Researcher: A tyrosine sits on a strand of the target, with a helix nearby. The protein is thiopurine S-methyltransferase from Pseudovibrio.

Target sequence: MSTQDMDHRKQLHERLDKLEGASDGSWESRKSWFEQVYTSANGDTNEIPWAELKPKEPLAKWLEANNGQGRTALDVGCGLGDNANALHMAGWKTSAFDVAPSAIKWATSRFPAGEVEFRCADLMNPPQDWVGKFDLVYECYTLQAVSSELRKSFVKPLKSLVAPGGTLIILTRYCEEDEDASGPPWPLTNSELSMFCDDNFEQSVRYTYTLHKEDGRTIPHIWLELKRKA

Starting minibinder, 81 residues: MAEERFVLEFGERGEEVIIVTREDDRWTIALYRRDKDGNLTPRPRLDFPDDEDFEVTFTNPDGQKLRIRVIDGRLSTEYLR

Modelled complex:
């Protein structure tokens, strides 16, 4: 990332932080803010602060060993569609959703072959036809985009999308229990992640790693895989 | 550069297998699960350039932790707990 790109991202974050809903805990205001980010970008991906225009590297590496072979996958909070497209390219029959209608319109225009099913949907009230449907549910960075109070409300709906015998993957920023995590994004704690575990959802893989940003920051991340009982 | 390969196991039955490889200027950390017949099922893989420092910590369901760290091209591993 060049020095000019870093200056642009700083100015972009400052501008977006002034929009209503930028740090508000209300789900309605957060949804509105996400839509405003996409509409205000006016088709320019450089105006979307989280747009990397490539799949997350841990997902890309996971997919090298985990071809879908026609099994079903869901990308939660898909944004511009890069992770969803990666799932599709690796043989998964892929659906993807985001709460922002403009994100879905944009993702569809980027990947127009019609091979990923992009839908505008709200994780708080997922489509009934998706309950128990997916052999793989991939969540990346959506939980960290809402406050800890709202996260509690997403646990049951997110788990409900996983088919019996299926897998839930959560990739997110991570912090210790007693850290003051100003946001957004708000890193998840071990206690928050444990809310996904129960008799029907067992941890199969868990690791943490650190991303080193060009501005010198180090950002801990966690990859958590849970297997739903058959 | 010659391939270097390290096999690490943890879990009460050695069911968590991690293979760390240094090849072609990269470190690869590949996690596998060993089944009752000894077969390895692939899990996530991580890749890092061999000229960068990194640290990854795996935690199994029993809460046991394995830290894999490369500092100045030198691999160290530590079972935490």
């Amino acid at each position: 990332m060049s020095t000019q790109d870093m200056d642009h991202r700083k100015q972009l974050h400052e501008r977006l932080d002034k929009l209503e809903g930028a740090s508000d805990g209300s789900w309605e205001s957060r949804k509105s803010w996400f839509e405003q980010v996409y509409t205000s970008a006016n088709g320019d991906t450089n105006e979307i602060p989280w747009a990397e225009l490539k799949p997350k590297e841990p997902l890309a590496k996971w997919l090298e060993a985990n071809n879908g072979q026609g099994r079903t996958a869901l990308d939660v909070g898909c944004g511009l569609g890069d992770n969803a497209n990666a799932l599709h390219m690796a043989g998964w029959k892929t659906s993807a959703f985001d709460v922002a209608p403009s994100a879905i319109k944009w993702a569809t225009s980027r990947f127009p072959a019609g091979e990923v099913e992009f839908r505008c949907a709200d994780l708080m009230n997922p489509p009934q036809d998706w309950v128990g449907k997916f052999d793989l549910v991939y969540e990346c960075y959506t939980l960290q985009a809402v406050s800890s109070e709202l996260r509690k409300s997403f646990v049951k709906p997110l788990k409900s999308l996983v088919a019996p015998g299926g897998t839930l993957i959560i990739l997110t920023r991570y912090c210790e229990e007693d850290e003051d995590a100003s946001g957004p994004p708000w890193p998840l704690t071990n206690s928050e992640l444990s809310m996904f575990c129960d008799d029907n959802f067992e941890q199969s893989v868990r690791y943490t790693y650190t991303l080193h940003k060009e501005d010198g920051r180090t950002i801990p991340h966690i990859w958590l895989e849970l297997k739903r009982k058959a | 550069m010659a391939e270097e390969r390290f096999v690490l196991e943890f879990g009460e039955r050695g069911e968590e297998v991690i293979i760390v490889t240094r090849e072609d200027d990269r470190w690869t950390i590949a996690l596998y699960r060993r089944d009752k017949d000894g077969n390895l099922t692939p899990r996530p893989r991580l890749d890092f350039p061999d000229d960068e420092d990194f640290e990854v910590t795996f935690t199994n369901p029993d809460g046991q932790k394995l830290r894999i760290r490369v500092i100045d091209g030198r691999l160290s591993t530590e079972y935490l707990r």

How does the binder meet that tyrosine?

Modeller: Its fourth and fifth strands close around the target's Tyr207, and the fifth pairs with the target's strand. All structures and binding changes here come from computation, not experiment. Each design is compared with the parent, the best so far, and mutations are always in the binder.

Researcher: Leu46, on strand four, rests against the target's Tyr207. Characterise the effect of L46H.

Modeller: Predicted binding suffers badly, and no reliable pose emerges. Histidine is probably too polar and rigid to replace leucine against that ring.

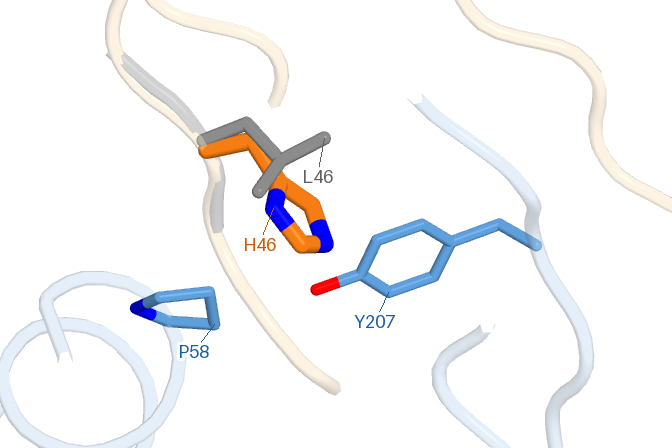
L46H, laid onto the parent's pose, with the old side chain gray, the new one orange and the target's Pro58 and Tyr207 blue. The close-ups each come from a single predicted structure, whose polar contacts are dashed; the text follows the consensus of the predictions, so the two can differ.

Researcher: Arg34, on strand three, has no lasting contact with the target. Can you help me understand how R34Q affects recognition?

Modeller: Predicted recognition improves, and this becomes the parent. Gln34 makes no lasting contact either, so the interface offers no explanation.

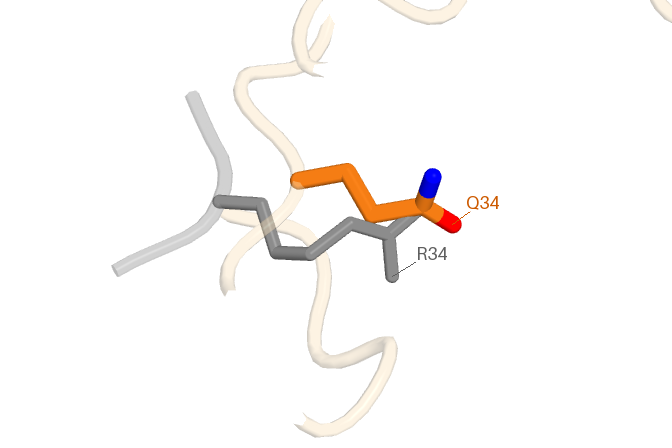
R34Q, with no target residue close enough to draw.

Researcher: Ile18 and Val20, on strand two, are also off the interface. What do I18V and V20I do?

Modeller: They strengthen predicted binding, and both carry forward. Neither new residue engages the target, and the binder's Arg45 loses its salt bridge to the target's Glu64. Altered packing within the binder might account for the gain.

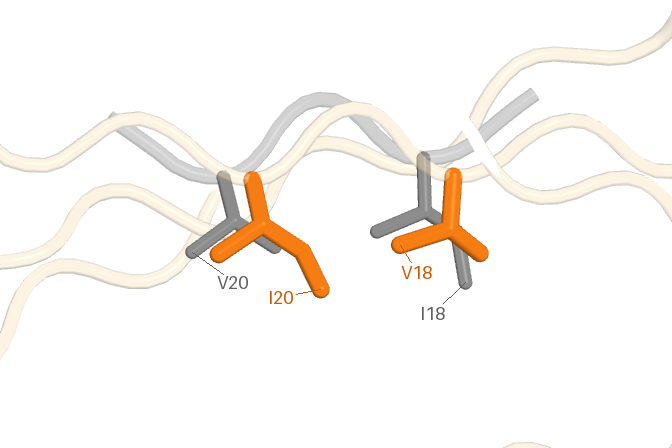
I18V and V20I, with no target residue in range.

Researcher: On strand four, Pro44 touches the target's Val205 and Tyr207, and Leu46 touches Tyr207. Do P44F and L46F strengthen the hold?

Modeller: No, predicted binding gets much weaker. The pose shifts, with Phe44 against the target's Pro58 and Tyr207, and Phe46 against Tyr209. The binder's Val56 leaves Tyr207. The added bulk may be more than this space accepts.

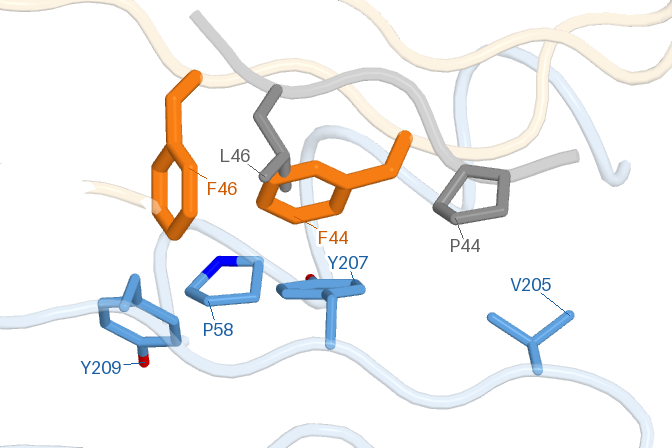
P44F and L46F with the target's Pro58, Val205, Tyr207 and Tyr209.

Researcher: On strand five, Phe54 grazes the target's Thr210 and His212, while Glu55 pairs backbones with Thr210. Is the design with F54S and E55Q a poorer binder?

Modeller: Yes, it is predicted to be poorer. Gln55 keeps the pairing, Ser54 only brushes His212, and the binder's Arg45 regains its salt bridge. The contacts explain little, though phenylalanine may support the binder's own fold.

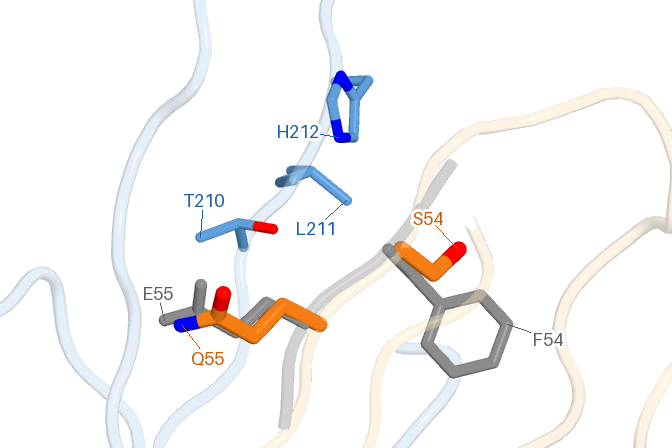
F54S and E55Q near the target's Thr210, Leu211 and His212.

Researcher: Pro44 touches the target's Val205 and Tyr207. Thr59, on strand five, hydrogen-bonds through backbone to Gln203 and Arg206 and leans on that arginine. The binder's loop residue Pro61 grazes Gln203. Do P44A, T59E and P61A favour complex formation?

Modeller: It is strongly favoured in the prediction, making this the parent. Glu59 keeps threonine's contacts and adds a salt bridge to the target's Arg206. Ala44 touches Tyr207, and Ala61 still grazes Gln203. The binder's Pro42 and Arg45 settle against the target's helix at Ala65 and Lys61, with Arg45 bridging to Glu64, although Val56 leaves Tyr207. The new charge pair and a closer helix fit are plausible reasons, but no single mutation can take the credit.

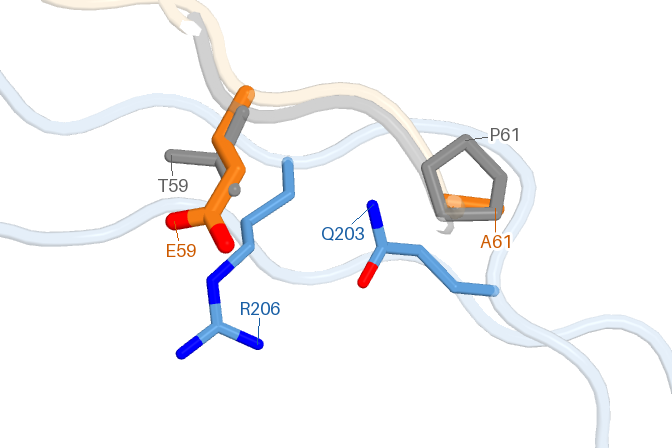
T59E and P61A with the target's Gln203 and Arg206.

Researcher: The loop residues Glu12 and Asp62 have no steady hold on the target. Characterise E12T with D62T.

Modeller: Predicted binding is essentially unaltered, so the parent stays. Neither threonine engages the target, and the binder's Leu46 slips off the target's Pro58 without evident cost.

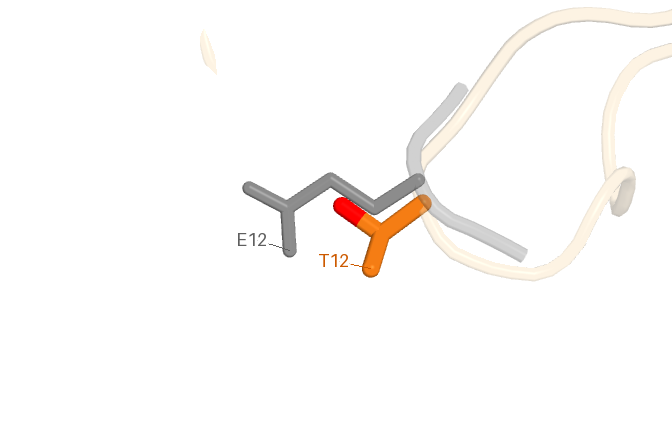
E12T, with no target residue nearby.

Researcher: In the parent, Leu46 nestles among the target's Pro58, Tyr207 and Tyr209. Glu55 and Thr57 pair backbones with its Thr210 and Thr208. I wonder how L46E, E55N and T57Q affect recognition.

Modeller: Predicted recognition suffers greatly. The backbone pairing survives, and Glu46 touches Pro58 and hydrogen-bonds to Tyr207, but loses Tyr209. That bond probably cannot repay the cost of putting a charge in a hydrophobic patch, though the other mutations may contribute.

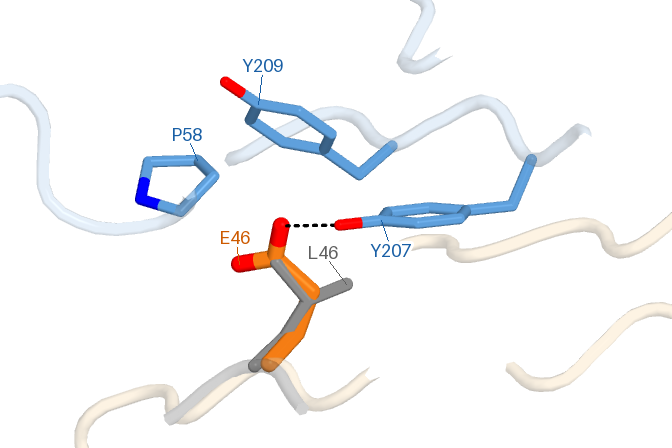
L46E with the target's Pro58, Tyr207 and Tyr209.

Researcher: Asp47, on strand four, forms a salt bridge with the target's Lys61, close to the like-charged Glu57. Phe54 grazes Thr210 and His212. What do D47F and F54W do?

Modeller: They sharply weaken predicted binding. Phe47 lies against Lys61 but cannot pair with its charge, and Trp54 makes no steady contact. Binder residues 42 to 44 also lose their grip, so the lost bridge may have helped seat strand four.

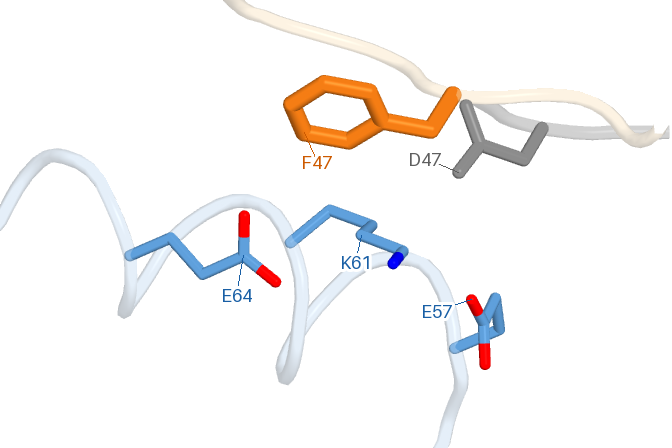
D47F with the target's Glu57, Lys61 and Glu64.

Researcher: Glu16, on strand two, has no lasting target contact. Does E16Q strengthen the hold?

Modeller: No, predicted binding stays roughly level, and the parent stands. Gln16 is also off the interface, where this charge seems to matter little.

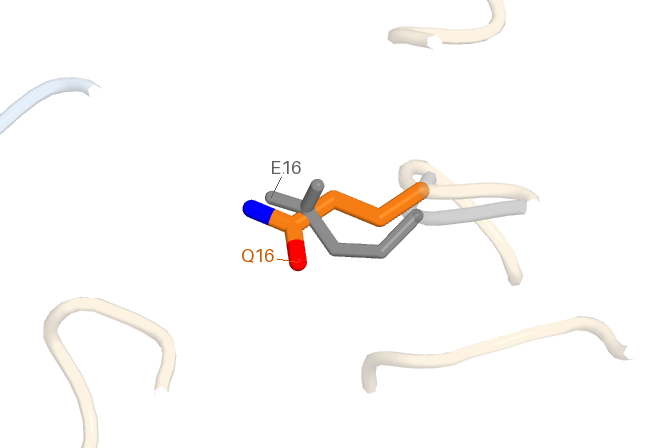
E16Q, with no target residue close enough to show.

Researcher: Leu46 sits in the patch around the target's Tyr207, Asp47 bridges to Lys61, and Phe58, on strand five, rests on Tyr207. Do L46Q, D47L and F58M make a poorer binder?

Modeller: Yes, far poorer by prediction, with no dependable pose. Making position 46 polar and 47 greasy likely mismatches both with their partners. Methionine's share is unclear.

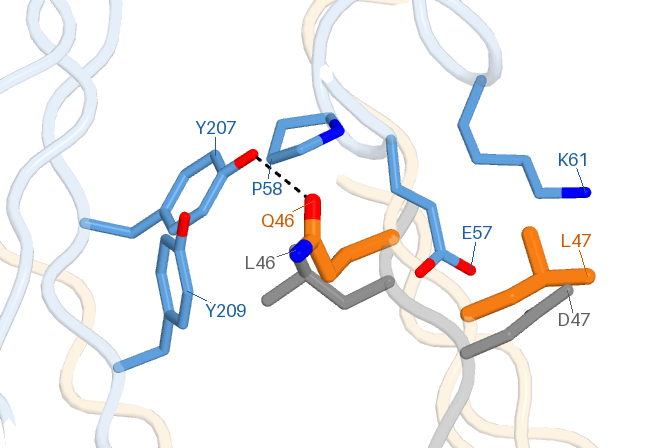
L46Q and D47L with the target's Glu57, Pro58, Lys61, Tyr207 and Tyr209.

Researcher: Along strand four, Pro42 touches the target's Ala65, Arg43 touches Val205, and Leu46 fills the tyrosine patch. Is complex formation favoured by P42L, R43I and L46A?

Modeller: It is heavily disfavoured in the model. Leu42 and Ile43 keep those contacts, but Ala46 seems too short to reach the patch. The binder's Asp47 loses its bridge to the target's Lys61, and a new one from its Arg26 to the target's Glu57 does not compensate.

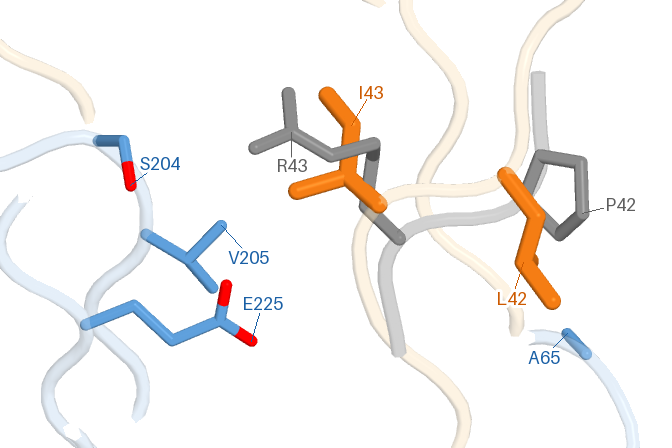
P42L and R43I with the target's Ala65, Ser204, Val205 and Glu225.

Researcher: Glu52, in a loop, has no steady contact, and Phe54 skims the target's Thr210 and His212. Characterise E52A with F54E.

Modeller: Predicted binding suffers. Ala52 stays off the interface. Glu54 hydrogen-bonds to His212, but the binder's Glu55 loses its backbone pairing with Thr210, and Leu46 leaves the target's Pro58. Removing phenylalanine may loosen this end of the strand.

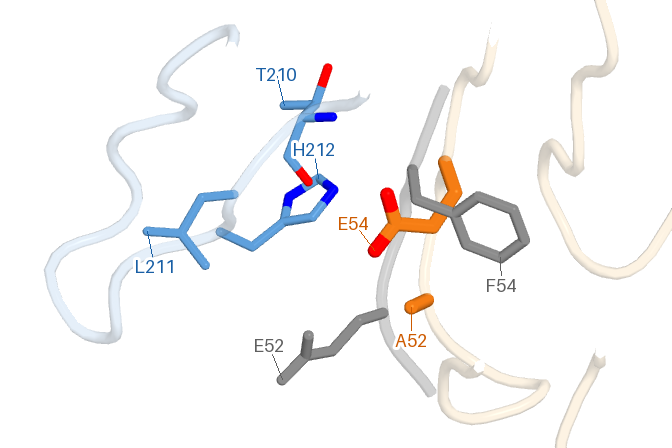
E52A and F54E near the target's Thr210, Leu211 and His212.

Researcher: Leu31, on strand three, grazes the target's Val205, Leu46 fills the patch, and Glu59 bridges to Arg206. How do L31P, L46M and E59Y affect recognition?

Modeller: Predicted recognition falls steeply. Pro31 loses contact, and Met46 touches only Tyr207. Tyr59 keeps the backbone bonds and lies against Arg206 and Thr208, without the salt bridge. Proline also tends to disrupt strands, so any of these could be responsible.

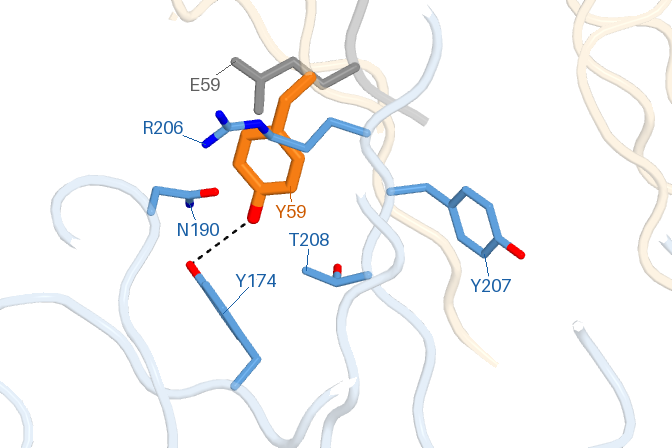
E59Y with nearby target residues including Arg206, Tyr207 and Thr208.

Researcher: Asp47 pairs with the target's Lys61, near Glu57. What does D47Y do?

Modeller: It greatly weakens predicted binding. Tyr47 leans on Lys61 without a salt bridge, and the binder's Pro42 and Arg45 lose their packing on the helix. This mutation stands alone, suggesting that bulk cannot substitute for aspartate's charge.

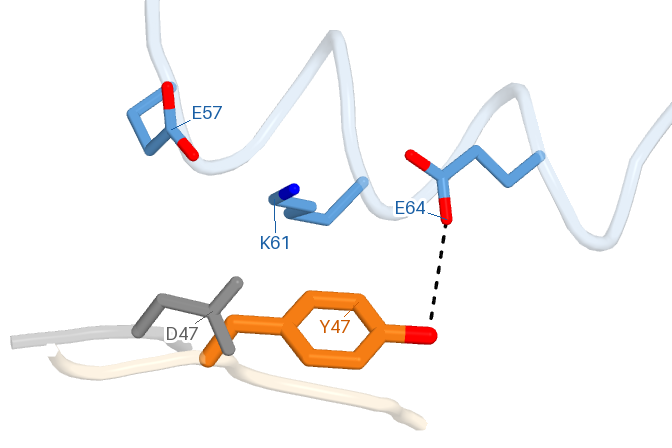
D47Y with the target's Glu57, Lys61 and Glu64.

Researcher: Which design comes out best?

Modeller: The one combining I18V, V20I, R34Q, P44A, T59E and P61A. Its modelled interface is confident, and it is predicted to bind far better than the start.

Final sequence: MAEERFVLEFGERGEEVVIITREDDRWTIALYRQDKDGNLTPRARLDFPDDEDFEVTFENADGQKLRIRVIDGRLSTEYLR

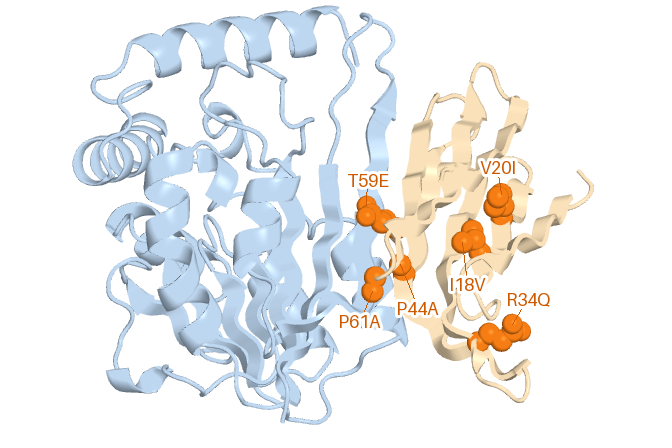
The final complex, with the target pale blue, the binder pale orange and the changed side chains as orange spheres.

Researcher: So what does this target want?

Modeller: The predictions favour a strand whose positions 55, 57 and 59 pair backbones with the target's Thr210, Thr208 and Arg206. Around the target's Tyr207, the best design places Leu46, Phe58 and a small Ala44. Every design replacing Leu46 fares far worse, whether the substitute is polar, smaller, aromatic or methionine, though only histidine appears alone.

They also favour complementary charges around that patch: the binder's Asp47 for the target's Lys61 and, less firmly established, Glu59 for Arg206 and Arg45 for Glu64. Avoid aromatic or greasy residues at 47, and be wary of replacing Phe54, despite its light contact with the target.